A phenylalanine on one strand of our target, a DUF6911 family protein from Burkholderiaceae, sits at the heart of a greasy patch, with a proline on either side and charged residues farther out. Across that surface we lay a helical minibinder of 93 residues. Every structure you meet here, and every gain, loss or tie, is a computational estimate rather than a measurement.

Here is the target: MNMILGGYVLNAEASRTQLHPVVNPDELKLKEYVEIFSSAEGVLAMKVDPEPDFGCVNLTMYSESGCYLLMMSDVIEDGSTNVRTLVDKDKEGGFVTFFGEPFPRRATTTNLNLIFNVFNEFLRGGAVSIDVMP

And here is the starting binder: SEEERIELYLEWGSPSPTEDVEELEKIAEKLRGDPELRKRIKKELQIVKDAISDEKNQVRNFIVSEESFLPSFRQIRKLIRDVRKDLREYFRQ

That phenylalanine is the target's Phe103. The binder's fourth helix covers it, while the first helix reaches the target's Gly6, Gly7 and Tyr8. We make one mutation at a time in the running best, which at first is the starting design.

## Arg77 to valine

The predicted effect of R77V is that binding gets neither stronger nor weaker. In the binder's fourth helix, Arg77 lies against the target's Met71 and Phe103. Valine keeps Met71 and trades Phe103 for Val83, so a compact hydrophobic group seems able to stand in for arginine's long stem. We keep arginine.

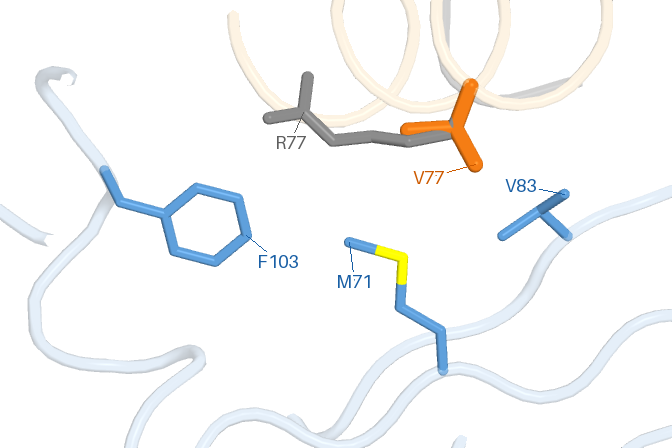
R77V beside the target's Met71, Val83 and Phe103, with the old side chain gray, the new one orange and target residues blue. Each close-up shows one of several predicted models, with close polar atoms joined by dashes; the discussion ignores those that don't recur across predictions.

## Lys85 to arginine

Looking at K85R, the predicted binding verdict is neutral. Farther along that helix, the binder's Lys85 forms a salt bridge with the target's Glu51. Arginine retains the charge but only grazes Glu51 and its surroundings, at no apparent cost in this design. Lysine stays.

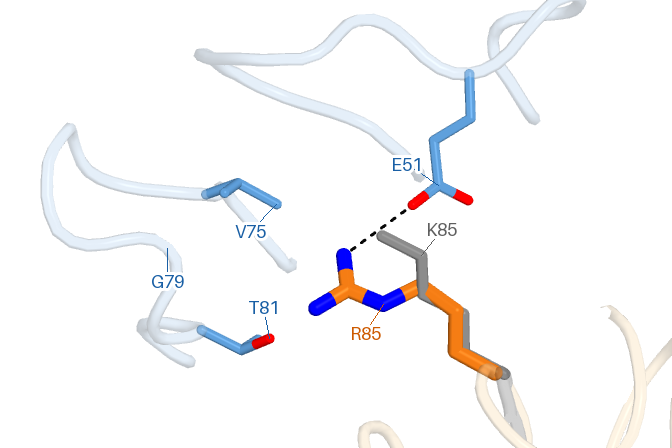
K85R with the target's Glu51, Val75, Gly79 and Thr81.

## Arg74 to glutamine

R74Q, when placed in the running best, shifts predicted binding unfavorably. The binder's Arg74, also in the fourth helix, rests on the target's Val83 and hydrogen-bonds to the backbone of Pro134, the target's final residue. Glutamine bonds to the Val83 backbone instead. Arginine's reach and charge probably suit that chain end better, and we retain it.

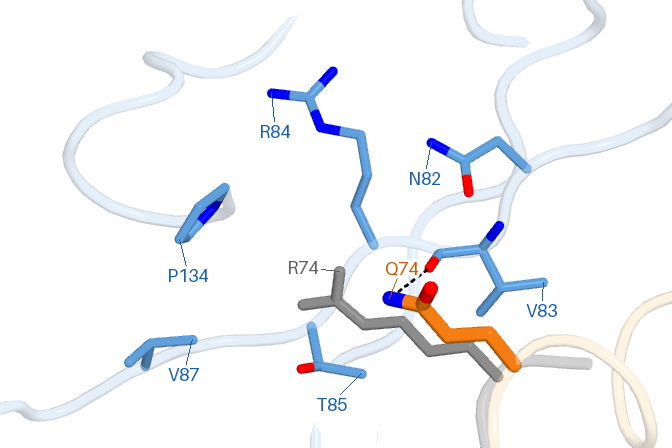
R74Q with the target's Val83, Pro134 and nearby residues.

## Phe73 to glutamine

With F73Q, binding is expected to get much weaker. The binder's Phe73 nestles from the fourth helix among the target's Met71, Thr85, Phe103 and Pro104. With glutamine, no reliable bound arrangement emerges, so we have no new contacts to inspect. Presumably a polar amide cannot replace a ring in this greasy patch. We discard the variant.

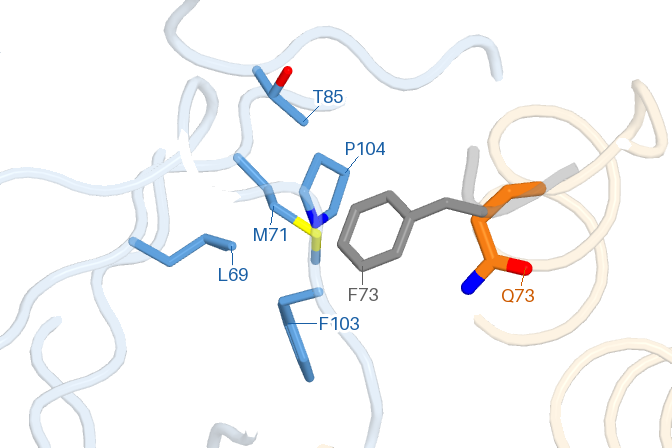
F73Q laid onto the earlier design's pose, with the target's Leu69, Met71, Thr85, Phe103 and Pro104.

## Val59 to leucine

For V59L, the computed verdict on binding is neutral. Val59, in the binder's third helix, touches the target's Pro102. The longer leucine also reaches the target's Phe95, while the binder's Glu66 stops packing against the target's Arg106. Those changes may cancel, and valine remains.

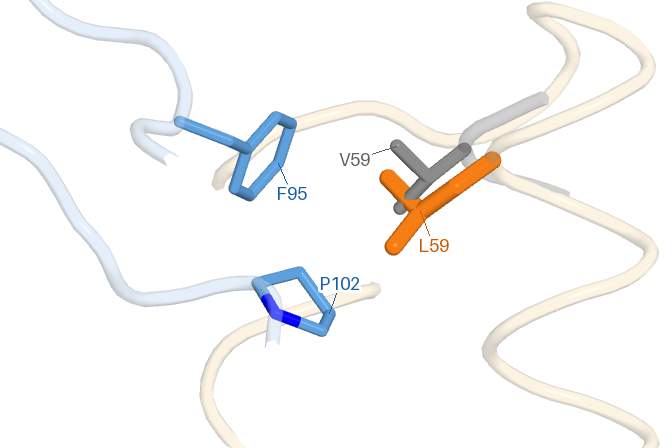
V59L with the target's Phe95 and Pro102.

## Thr18 to serine

Placed in the running best, T18S leaves predicted binding where it was. Thr18, in the binder's second helix, hydrogen-bonds to the target's Glu101. Serine does so too and adds a backbone bond, which suggests that threonine's methyl group matters little. We continue with threonine.

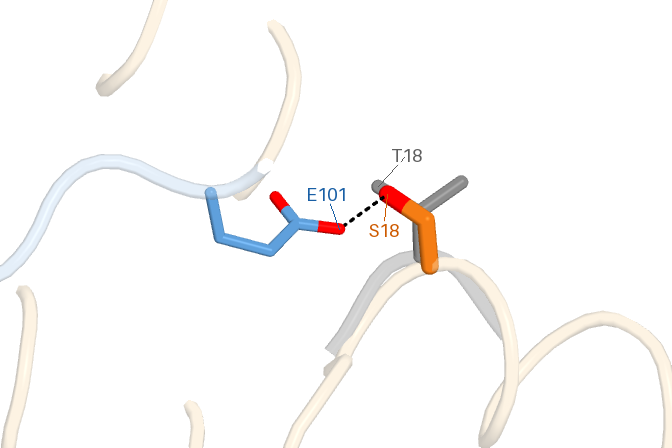
T18S with the target's Glu101.

## Arg77 to aspartate

The predicted effect of R77D is weaker binding. Aspartate still touches the target's Met71 but loses Phe103, and the binder's Arg81 loses its salt bridge to the target's Glu51. Unlike valine, a short, charged side chain probably makes a poor neighbor for this hydrophobic surface. We set it aside.

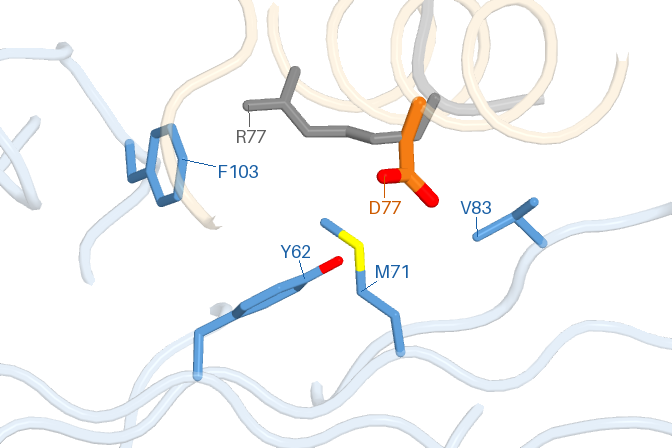
R77D with the target's Tyr62, Met71, Val83 and Phe103.

## Phe73 to tyrosine

Looking at F73Y, the predicted binding verdict is favorable. Tyrosine keeps an aromatic ring on the target's Met71 and Phe103, though it gives up Thr85 and Pro104. Elsewhere, the binder's Pro15 meets the target's Val43, and the binder's Glu66 hydrogen-bonds to the backbone of the target's Gly94. The new hydroxyl shows no bonding partner on the target, so the gain may come from subtle reseating. This variant becomes the running best.

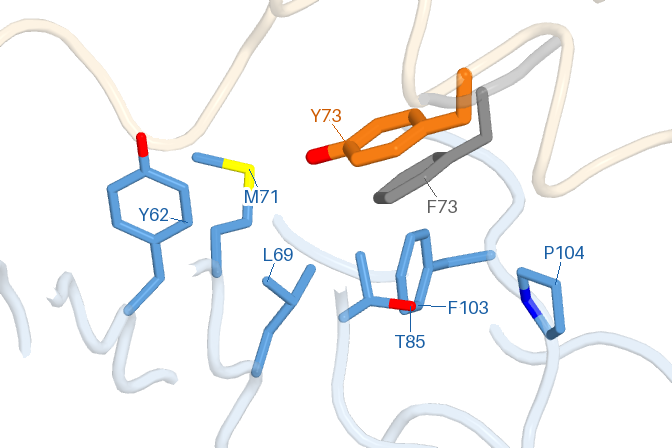
F73Y among target residues including Met71, Thr85, Phe103 and Pro104.

## Arg77 to alanine

R77A, in this new running best, shifts predicted binding sharply for the worse. The binder's Arg77 now lies along the target's Tyr62 and Met71, whereas alanine merely brushes Val83. The binder's Leu70 also loses the target's Phe103 and Pro104. A lone methyl group seems too small to fill the space, so arginine stays.

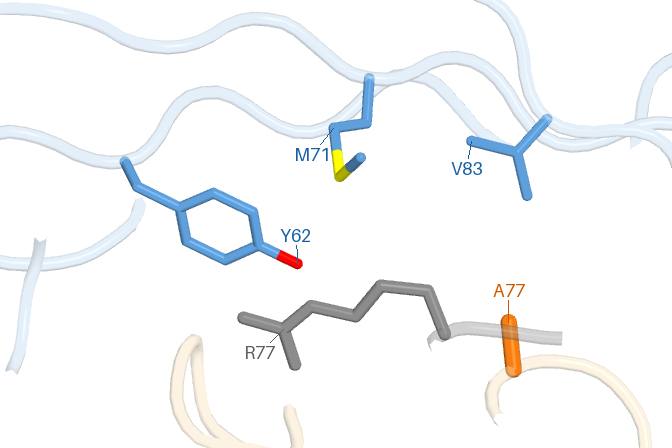
R77A with the target's Tyr62, Met71 and Val83.

## Arg81 to proline

R81P is expected to make binding much weaker. The binder's Arg81 pairs with the target's Glu51 and leans on its Ser73, while proline holds no lasting contact. Proline also lacks the backbone hydrogen a helix needs, so it may distort the fourth helix, where Leu70 and Arg74 lose contacts too. We leave it behind.

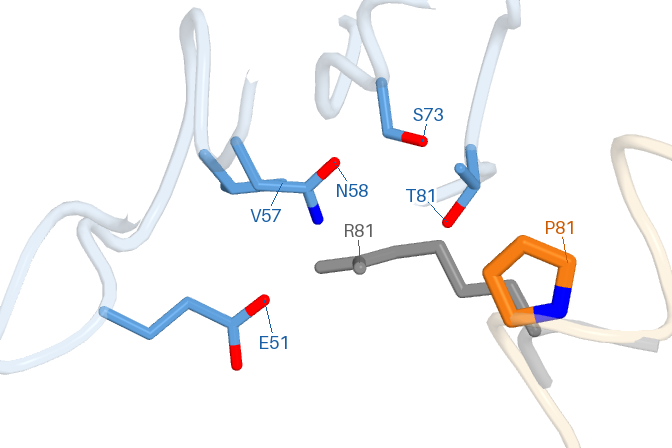
R81P with the target's Glu51, Ser73 and nearby residues.

## Leu8 to isoleucine

On L8I, the modelled binding verdict is neutral. Leu8, in the binder's first helix, packs against the target's Arg16 and Gln18. Isoleucine keeps Gln18 and exchanges Arg16 for the target's Tyr8, apparently an even trade between similar hydrophobic shapes. We stay with leucine.

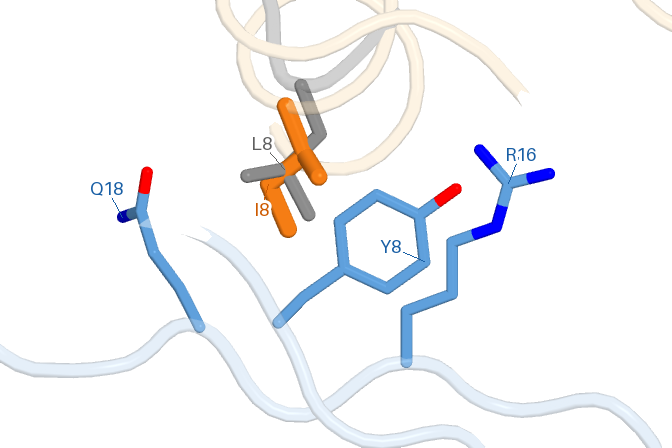
L8I with the target's Tyr8, Arg16 and Gln18.

## Arg81 to glutamate

R81E, when placed in the running best, leaves predicted binding about where it was. Reversing the charge removes the salt bridge to the target's Glu51, and glutamate only skims the target's Ser73 and Thr81. That bridge therefore looks dispensable, and proline's penalty more likely came from the backbone. Arginine remains.

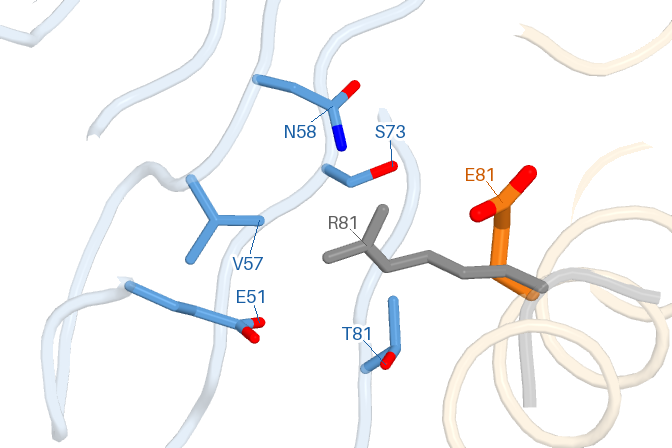
R81E with the target's Glu51, Ser73, Thr81 and nearby residues.

## Trp12 to tyrosine

The expected effect of W12Y is that binding gets stronger. Trp12, in the binder's first helix, covers the target's Gly6, Gly7, Tyr8, Ala45 and Lys47. Tyrosine lets go of Lys47, keeps the rest and hydrogen-bonds to the Gly7 backbone. Glycines leave a strand's backbone exposed, which plausibly suits a flat ring tipped with a hydroxyl. The binder's Glu23 also gains a salt bridge to the target's Arg16. We carry this mutation forward alongside F73Y.

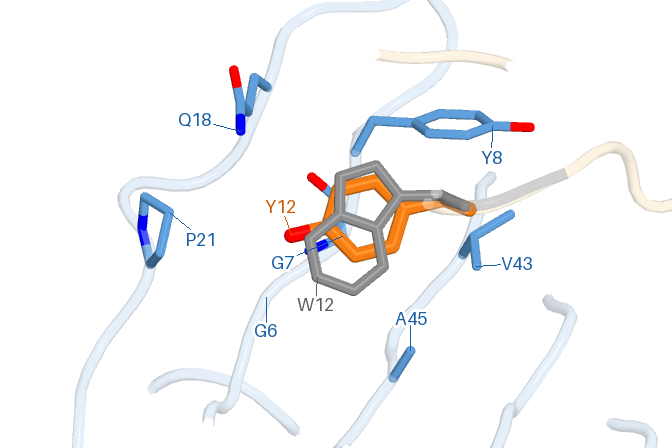
W12Y among target residues including Gly6, Gly7, Tyr8 and Ala45.

## Glu66 to aspartate

Looking at E66D, the predicted binding verdict is strongly unfavorable. Early in the binder's fourth helix, Glu66 packs against the target's Pro104 and Arg106 and forms a salt bridge with that arginine. Aspartate makes no persistent contact, and the whole binder shifts. The charge is unchanged, so we infer that reach matters, and we keep glutamate.

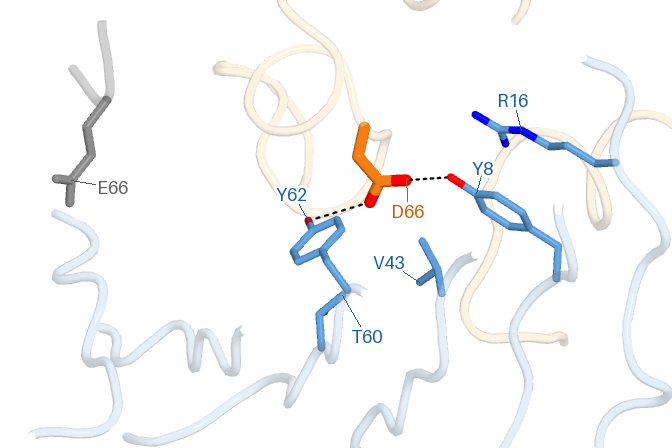
E66D with the old binder laid onto the new pose, showing the target's Tyr8, Arg16, Val43, Thr60 and Tyr62.

## Arg77 to methionine

Placed in the running best, R77M shifts predicted binding unfavorably. The binder's Arg77 here spans the target's Tyr62, Met71 and Val83, but methionine retains only Met71. Given valine's earlier tie, shape and coverage may count for more than greasiness alone, although the surrounding design has changed. Arginine stays.

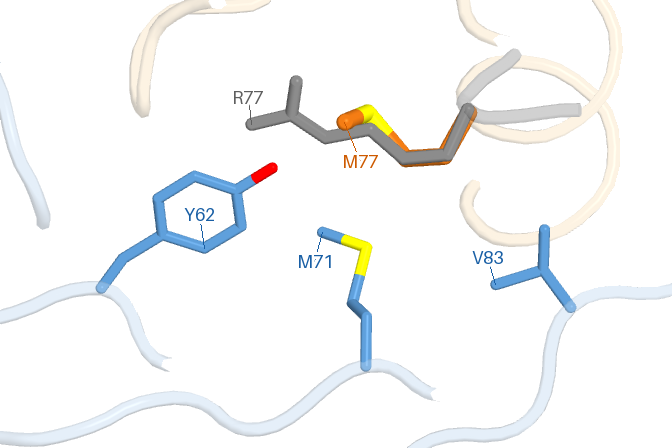
R77M with the target's Tyr62, Met71 and Val83.

## Lys85 to arginine, with both tyrosines present

This time, the predicted effect of K85R is much weaker binding. The binder's lysine again bridges to the target's Glu51, and arginine finds no stable partner. The contacts do not explain why a formerly neutral mutation now costs so much, but it warns us that a tie may not transfer between designs. We keep lysine.

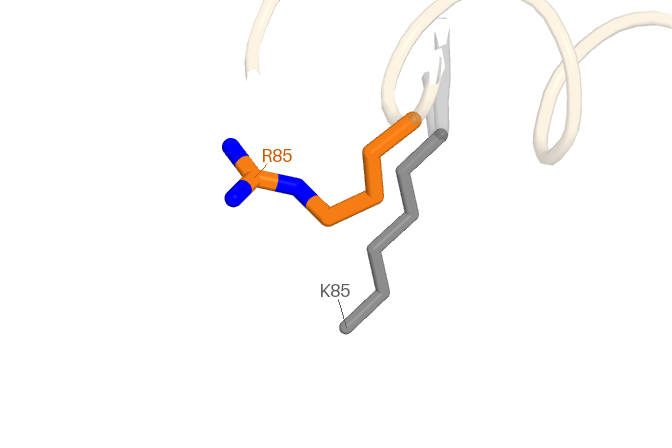
K85R with the old binder laid onto the new pose, where no target residue is close enough to be drawn.

## What this target wants

Our best design overall carries W12Y and F73Y. It is predicted to bind far better than the start, with a confidently modelled interface.

Here is its sequence: SEEERIELYLEYGSPSPTEDVEELEKIAEKLRGDPELRKRIKKELQIVKDAISDEKNQVRNFIVSEESFLPSYRQIRKLIRDVRKDLREYFRQ

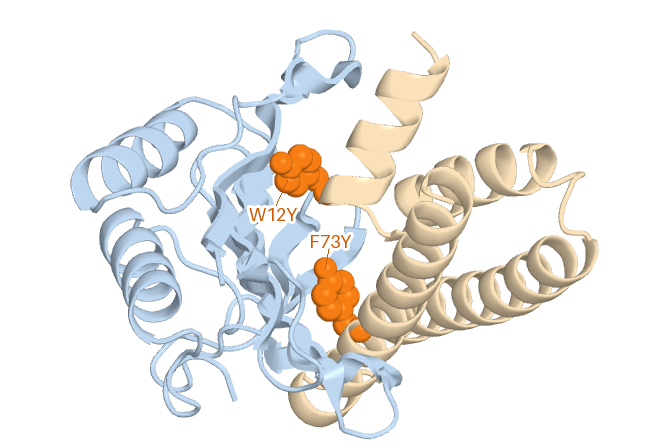
The whole final complex, with the target pale blue, the binder pale orange and the side chains that differ from the start as orange spheres.

The predictions favor two aromatic anchors on the binder: Tyr12, against the target's glycine-rich strand, and Tyr73, against its Phe103. Binder position 77 needs to cover the hydrophobic surface around the target's Met71. Arginine does so, and valine matched it in the starting design.

Around those anchors, the predictions favor long charged side chains on the binder: Glu66 for the target's Arg106, Arg74 for the target's chain end, and Lys85 for its Glu51. Binder positions 8, 18 and 59 tolerate conservative swaps, and position 81 even accepts a reversed charge.

They argue against glutamine at binder position 73, against alanine, aspartate or methionine at 77, against shortening 66 or 74, and against proline at 81 in the fourth helix. With both tyrosines in place, they also argue against arginine at 85.